# Nanobody substitutions at the surface of a fish CARD protein

The target was a CARD domain-containing protein from Percomorphaceae, possibly a single domain of it. The site combined helical surface with a loop near the C-terminus.

Target sequence: ESLLSSVRTQFVKDVSEPVLNQLLDKILQQVVINQEEMVSARGKTRADRARVVIDMVRRKGTEASSVLIDGLCQLDPHLSRTLNLMCSRDVAQ

Starting nanobody: QLQLVESGGGLVQAGGSMRLSCAASRNIRDDLWGWHRQAPGKQRELVAKILGSYTNYADSVKGRFTISRDNTKNTVYLQMNSLKVEDTAVYYCAALSDSDGQMYWGQGTQVTVSS

Predicted starting complex, target first:
Amino acid sequence: ESLLSSVRTQFVKDVSEPVLNQLLDKILQQVVINQEEMVSARGKTRADRARVVIDMVRRKGTEASSVLIDGLCQLDPHLSRTLNLMCSRDVAQ
Amino acid sequence: QLQLVESGGGLVQAGGSMRLSCAASRNIRDDLWGWHRQAPGKQRELVAKILGSYTNYADSVKGRFTISRDNTKNTVYLQMNSLKVEDTAVYYCAALSDSDGQMYWGQGTQVTVSS
């Protein structure tokens, strides 16, 4: 039931506003969220936006959670490593 | 505490197949699971990961390896087909536990692919 719940607190605390905005763009592009959800999230402060983003993604299931995970791996490899998200970019080629 | 035990490694000829198993000491329903590998002189790399029914693979193994899970046996598998010499490595099972946010690793199992 609860995908990504264990990383929620640290994600909210540590995700930067630029990364969060890029994540929103990515999850909209991948049709994880619709336009109305995106506009609602963008209207919030950074911390509340992070809460809304991770909670919306968790509710939408494992495919949505995977889009967020892979997006964060790409956009902020350091935070992703701290959160143990198993990014392919954490391993040298 | 989550304990992980890998099995199934060994020696196999190039072109052959092998299945690795990772038995978990508790229910694995909500956790992120991965297989990683480390070849001599190289850094550990992600091979495959699974979250629920969603899977993701390193480019070097796509089409040859399949990660899967059996929640009734608390076990995650890596089916490796069309093995190449460059697949030779120690393979590690890993889990990010959703309940405590901690990463758990097995001790690793050696896979050796001979030409």

Numbering is sequential along each chain and follows no antibody scheme. All structures and outcomes were computed, with nothing measured experimentally.

In the starting model, binder L32, H36, L46, K49 and M103 surrounded target M86, and K49 formed a salt bridge with target D70. Each design was compared with the parent sequence, meaning the best one up to that point. Residues belong to the binder unless labelled as the target's.

## 1. S53H

S53 in CDR2 had no consistent contact with the target. Histidine left the prediction essentially level. It found no steady partner either, which probably explains the indifference, and serine stayed.

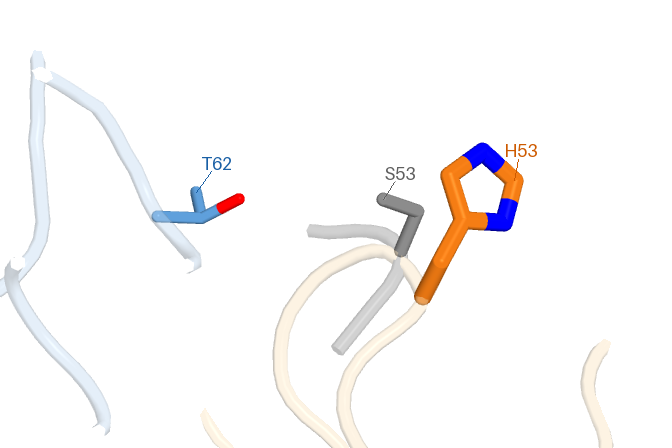
S53H near target T62, with the old side chain gray, the new one orange and the target blue. Each close-up shows one of several predicted models, with close polar atoms joined by dashes; the description keeps to bonds found in a majority of the models.

## 2. A95K+S97R

In CDR3, A95 grazed target M86 and S97 grazed target S6. The pair roughly tied with the parent sequence and was not kept. Both longer, positive side chains remained marginal, and a new hydrogen bond from the G101 backbone to target N84 brought no evident net benefit.

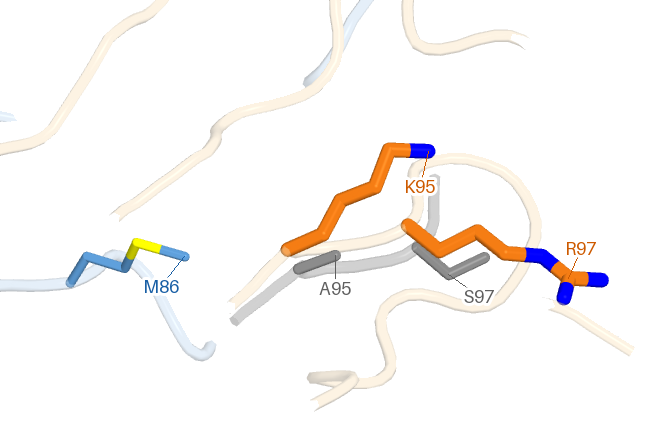
A95K+S97R with target M86.

## 3. L96T

L96 in CDR3 rested against target N84. Threonine came out far ahead in the prediction and entered the parent sequence.

T96 packed against target L3 and N84 and hydrogen-bonded to the latter's backbone. Hydrogen bonds also appeared between N56 and target D70, and between the G101 backbone and target N84. A compact side chain with a hydroxyl plausibly suited this stretch of polar backbone, to which leucine could offer only hydrocarbon.

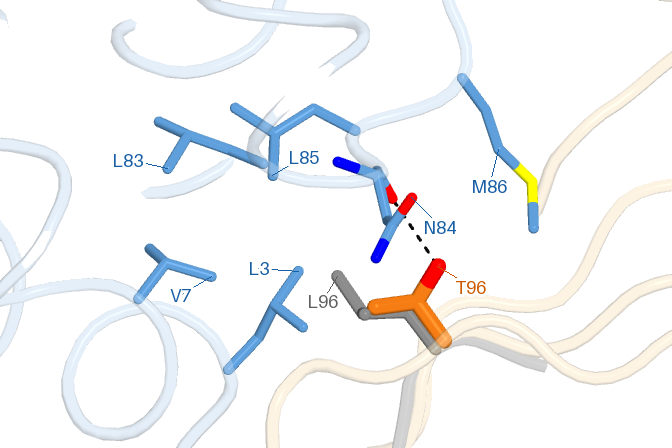
L96T with target L3, V7 and L83 through M86.

## 4. R29N+G34L

Within CDR1, R29 had no steady partner and G34 lay just within reach of target M86. This design was far inferior by the score and was dropped. No reliable pose emerged. Leucine may have crowded target M86, but neither substitution was tested alone.

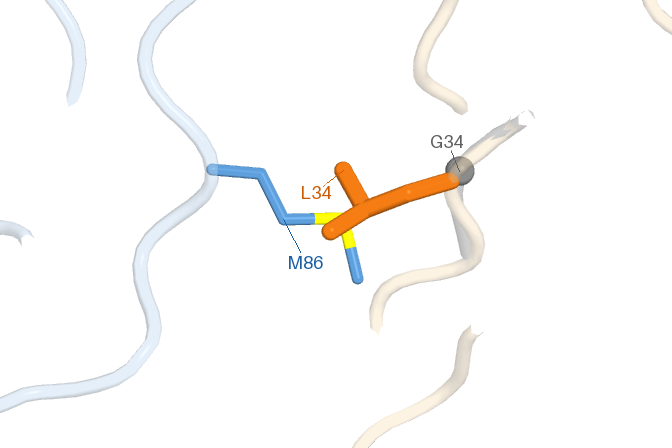
G34L beside target M86, with the variant overlaid on the earlier design's pose.

## 5. D98A

In the parent sequence, D98 of CDR3 lay against target E1 and S2. Alanine was predicted to stabilize the complex and was carried forward. It touched the same residues, so the contacts do not explain the gain. Removing a negative charge near target E1 may have eased repulsion.

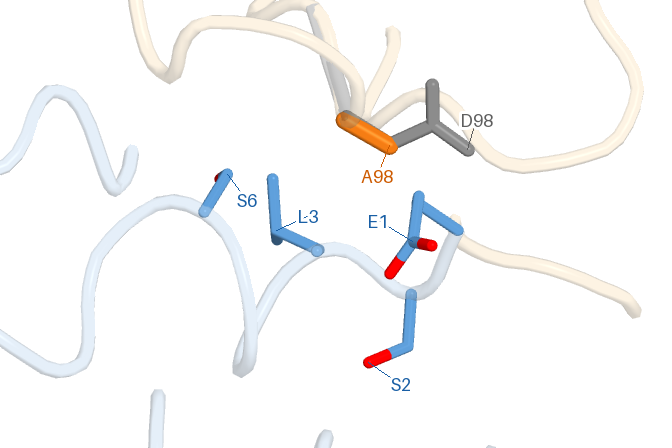
D98A with target E1, S2, L3 and S6.

## 6. K49V+A95F

K49 in CDR2 paired with target D70, hydrogen-bonded to the backbone of target L85 and M86, and packed against the latter. A95 only brushed that methionine. The design fell far behind in the prediction and was discarded.

It could not be placed on the target with confidence. Valine cannot make lysine's polar interactions, a likely cost, although the bulk of F95 could also have contributed.

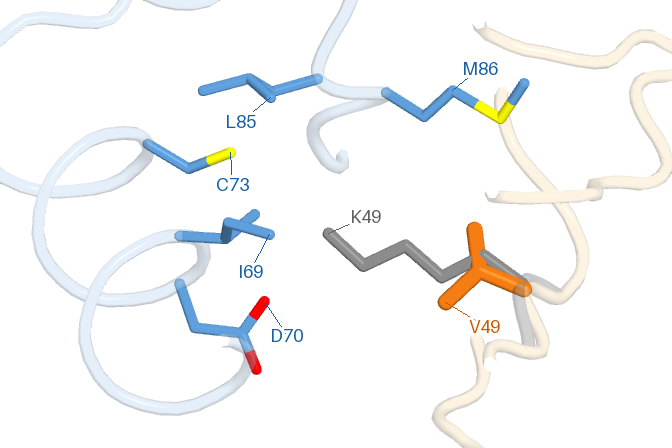
K49V overlaid on the earlier design's pose, with target I69, D70, C73, L85 and M86.

## 7. T96Q

T96 contacted target L3 and N84, with a hydrogen bond to the N84 backbone. Glutamine was predicted to destabilize the complex greatly, so threonine stayed.

Q96 kept the packing but bonded to the backbone of target L83 instead. The hydrogen bonds from K49 to target L85 and from N56 to target D70 disappeared, suggesting that the longer side chain disturbed the wider interface.

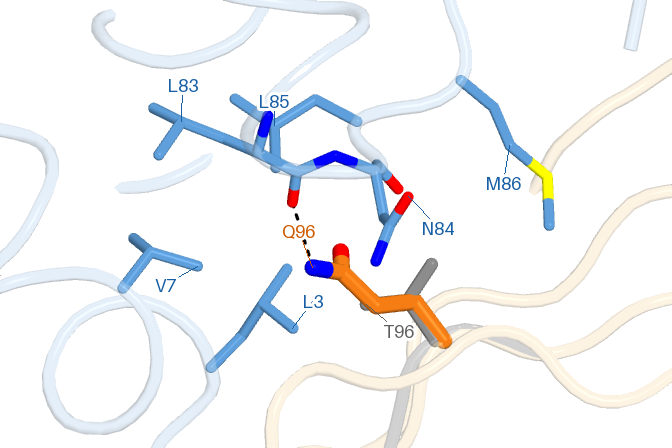
T96Q with target L3, V7 and L83 through M86.

## 8. D30I

D30 in CDR1 skimmed target E1 and L3. By the score, isoleucine was inferior, and it was not retained.

I30 had no steady contact. D31 gained a hydrogen bond to the backbone of target L3 and L51 gained packing against target S65 and S66, but Y54 lost its hydrogen bond to target D70. That loss, or an exposed hydrophobic side chain, may have outweighed the additions.

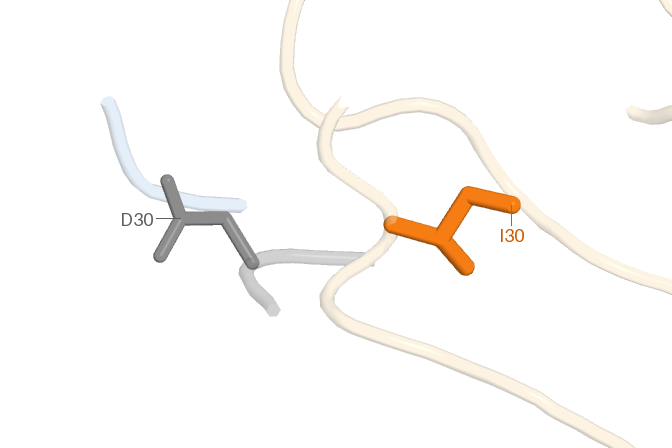
D30I, with the old binder overlaid on the new pose and no target residue close enough to draw.

## 9. T96N

Asparagine replaced the threonine that lay against target L3 and bonded to the backbone of target N84. It came out behind in the prediction and was set aside. N96 preserved those contacts and added a hydrogen bond to the backbone of target L83, so contacts alone do not explain the result. Threonine's branched shape may simply have fitted better.

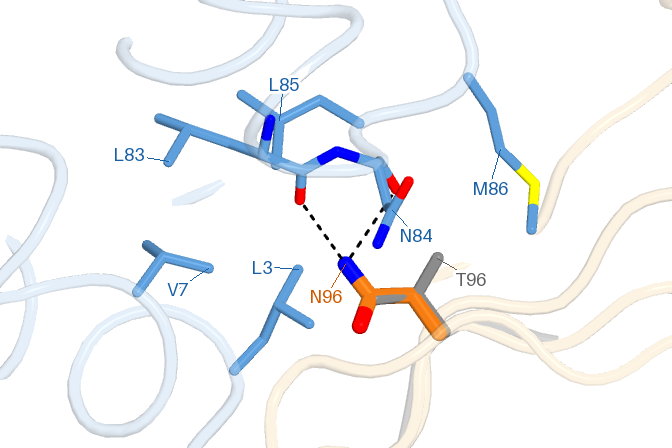
T96N with target L3, V7 and L83 through M86.

## 10. L51S

L51 in CDR2 sat against target L3 and T62. Serine was predicted to destabilize the complex, and the parent sequence stood. S51 kept only a glancing contact with target T62, probably being too small and polar to cover this helical patch.

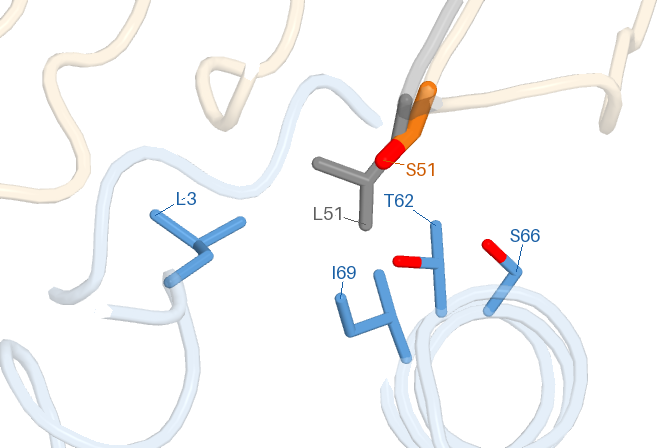
L51S with target L3, T62, S66 and I69.

## 11. T96R

This substitution put arginine where threonine had engaged target L3 and N84. The design was inferior by the score and was not kept. R96 retained the contacts and added hydrogen bonds to target S6 and the backbone of target L83. The cost of confining a long, charged side chain may have exceeded their value.

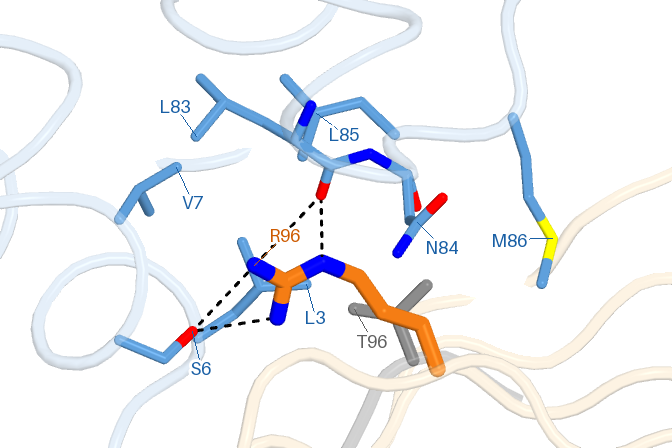
T96R with target L3, S6, V7 and L83 through M86.

## 12. D30G

D30 had only faint contact with target E1 and L3. Glycine made no appreciable difference to the prediction, and aspartate stayed. G30 still brushed target L3. The acidic side chain thus seemed dispensable, suggesting that isoleucine's penalty came from what it introduced.

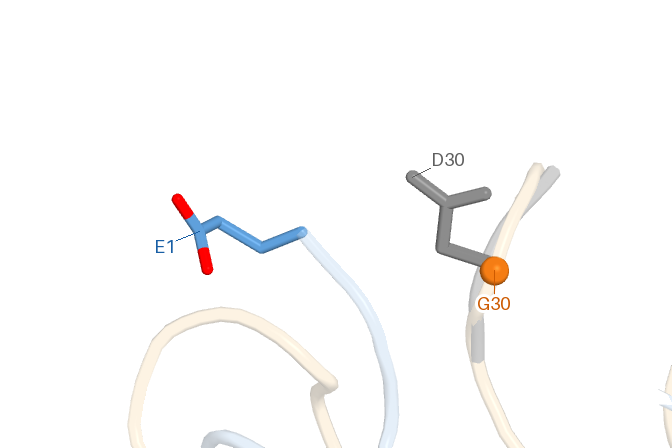
D30G near target E1.

## 13. T96R+M103T

T96 engaged target L3 and N84, while M103, also in CDR3, lay against target N84 and M86. Together the substitutions came out far behind in the prediction and were dropped.

R96 hydrogen-bonded to target S6 and the backbone of target L83 and N84, but no longer packed against target L3. T103 scarcely reached methionine's former partners, and L46 lost its packing with target C87. The deficit exceeded that of T96R alone, plausibly because packing loosened in several places.

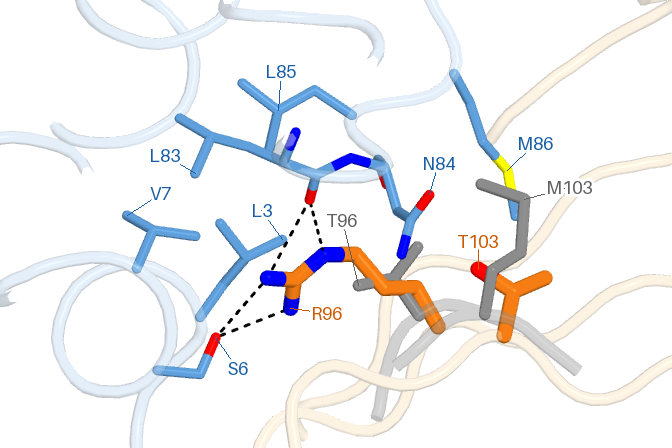
T96R+M103T with target L3, S6, V7 and L83 through M86.

## 14. M103T

Here only M103, which spanned target N84 and M86, was changed. Threonine was predicted to destabilize the complex, less severely than the preceding pair, and methionine stayed. T103 packed against and hydrogen-bonded to target N84 but gave up target M86. The new bond apparently did not repay the lost hydrophobic contact.

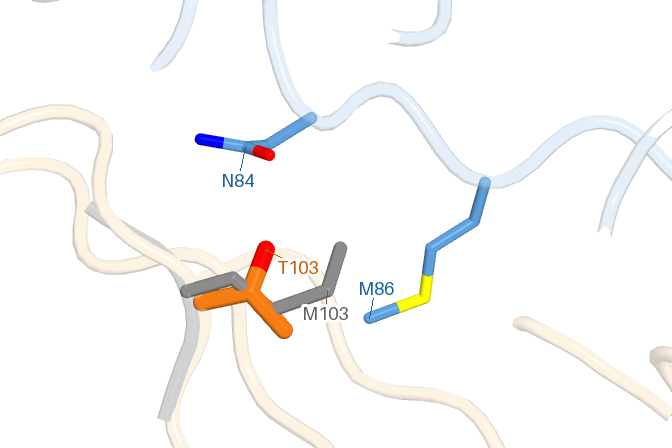
M103T with target N84 and M86.

## 15. N56R

N56 in CDR2 hydrogen-bonded to target D70. Arginine was about equal by the score and was not adopted. R56 packed against target D70 and formed a salt bridge with it. Meanwhile Y54 moved its hydrogen bond from target D70 to E63 and packed against target T62 and E63, so gains and losses may have cancelled.

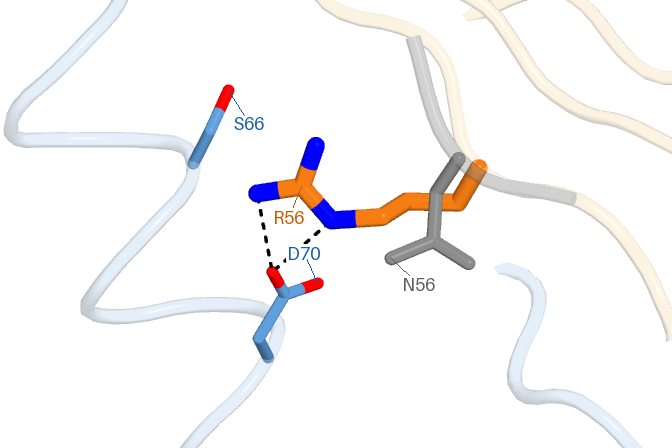
N56R with target S66 and D70.

## 16. L32Y+G34F

In CDR1, L32 nestled against target L3, L85 and M86, and G34 just reached the last of these. The aromatic pair was far inferior by the score and was discarded. The model gave no trustworthy pose. Crowding around target M86 was a plausible cause, though it cannot be assigned to either substitution.

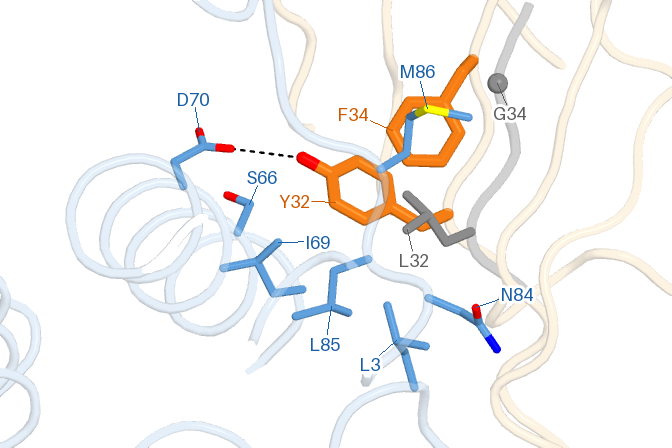
L32Y+G34F with target residues including L3, I69, L85 and M86.

## 17. G52T+D100E

G52 in CDR2 lightly touched target T62, as D100 in CDR3 did target S6. The prediction hardly moved, and neither substitution was kept.

T52 packed against target T62, E100 stayed peripheral, and the A98 backbone gained a hydrogen bond to target S6. Y54 exchanged its packing with target S66 and its bond to target D70 for packing with target T62 and E63. Overall, this looked like an even trade.

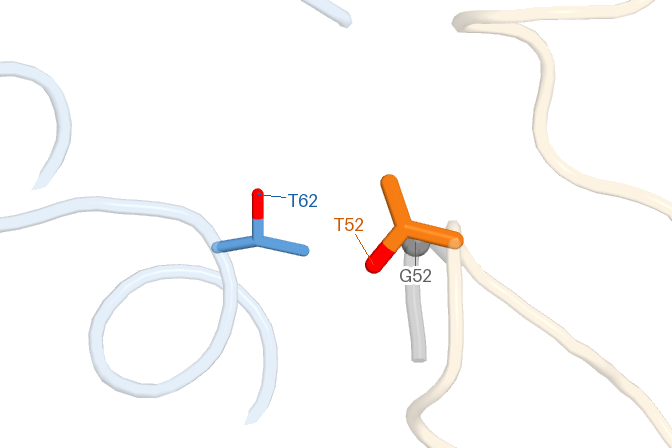
G52T beside target T62.

## 18. W33M+L51Y

W33 in CDR1 grazed target M86, and L51 rested on target L3 and T62. The pair was superior by the score and joined the parent sequence.

M33 remained marginal. Y51 kept leucine's partners, extended to target I69 and hydrogen-bonded to the backbone of target L3. Fuller coverage of this patch would fit the loss seen with serine, but neither substitution was isolated, so the gain belongs to the pair.

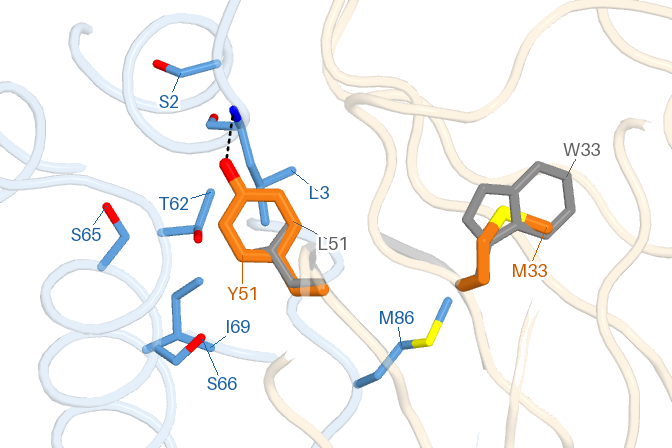
W33M+L51Y with target residues including L3, T62, I69 and M86.

## What this target wants from a binder

The best design carried W33M+L51Y+L96T+D98A. It came out far ahead of the start in the prediction, with a confidently modelled interface.

Final sequence: QLQLVESGGGLVQAGGSMRLSCAASRNIRDDLMGWHRQAPGKQRELVAKIYGSYTNYADSVKGRFTISRDNTKNTVYLQMNSLKVEDTAVYYCAATSASDGQMYWGQGTQVTVSS

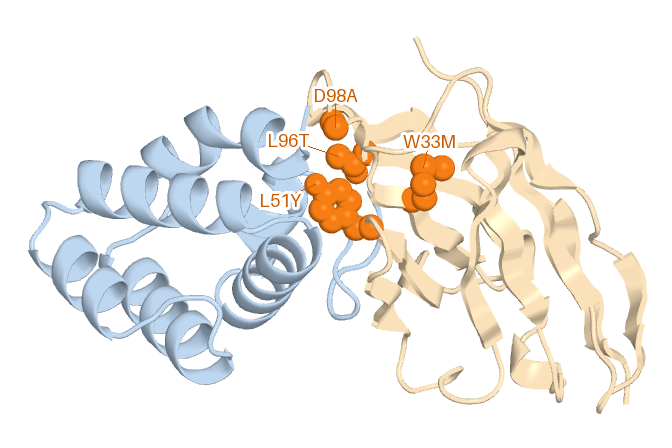
The final complex, with the target pale blue, the binder pale orange and side chains that differ from the start as orange spheres.

The predictions favored enclosing target M86 with L32, H36, L46, K49 and M103, with methionine preferred over threonine at 103. Framework Q43 and R44 extended the final interface to target V91 and A92. Target D70 was met by positively charged K49 and by hydrogen bonds from Y54 and N56, with arginine tolerated at 56.

At 96, small, polar threonine was favored over leucine, asparagine, glutamine and arginine, even when a rival made extra hydrogen bonds. Neutral alanine was preferred to aspartate at 98. Position 51 appeared to need a large side chain against target L3 and T62, and did best as tyrosine alongside M33.

The predictions argued against serine at 51 and isoleucine at 30. They also disfavored losing K49 or adding bulk at 32 and 34, although that evidence came only from paired substitutions.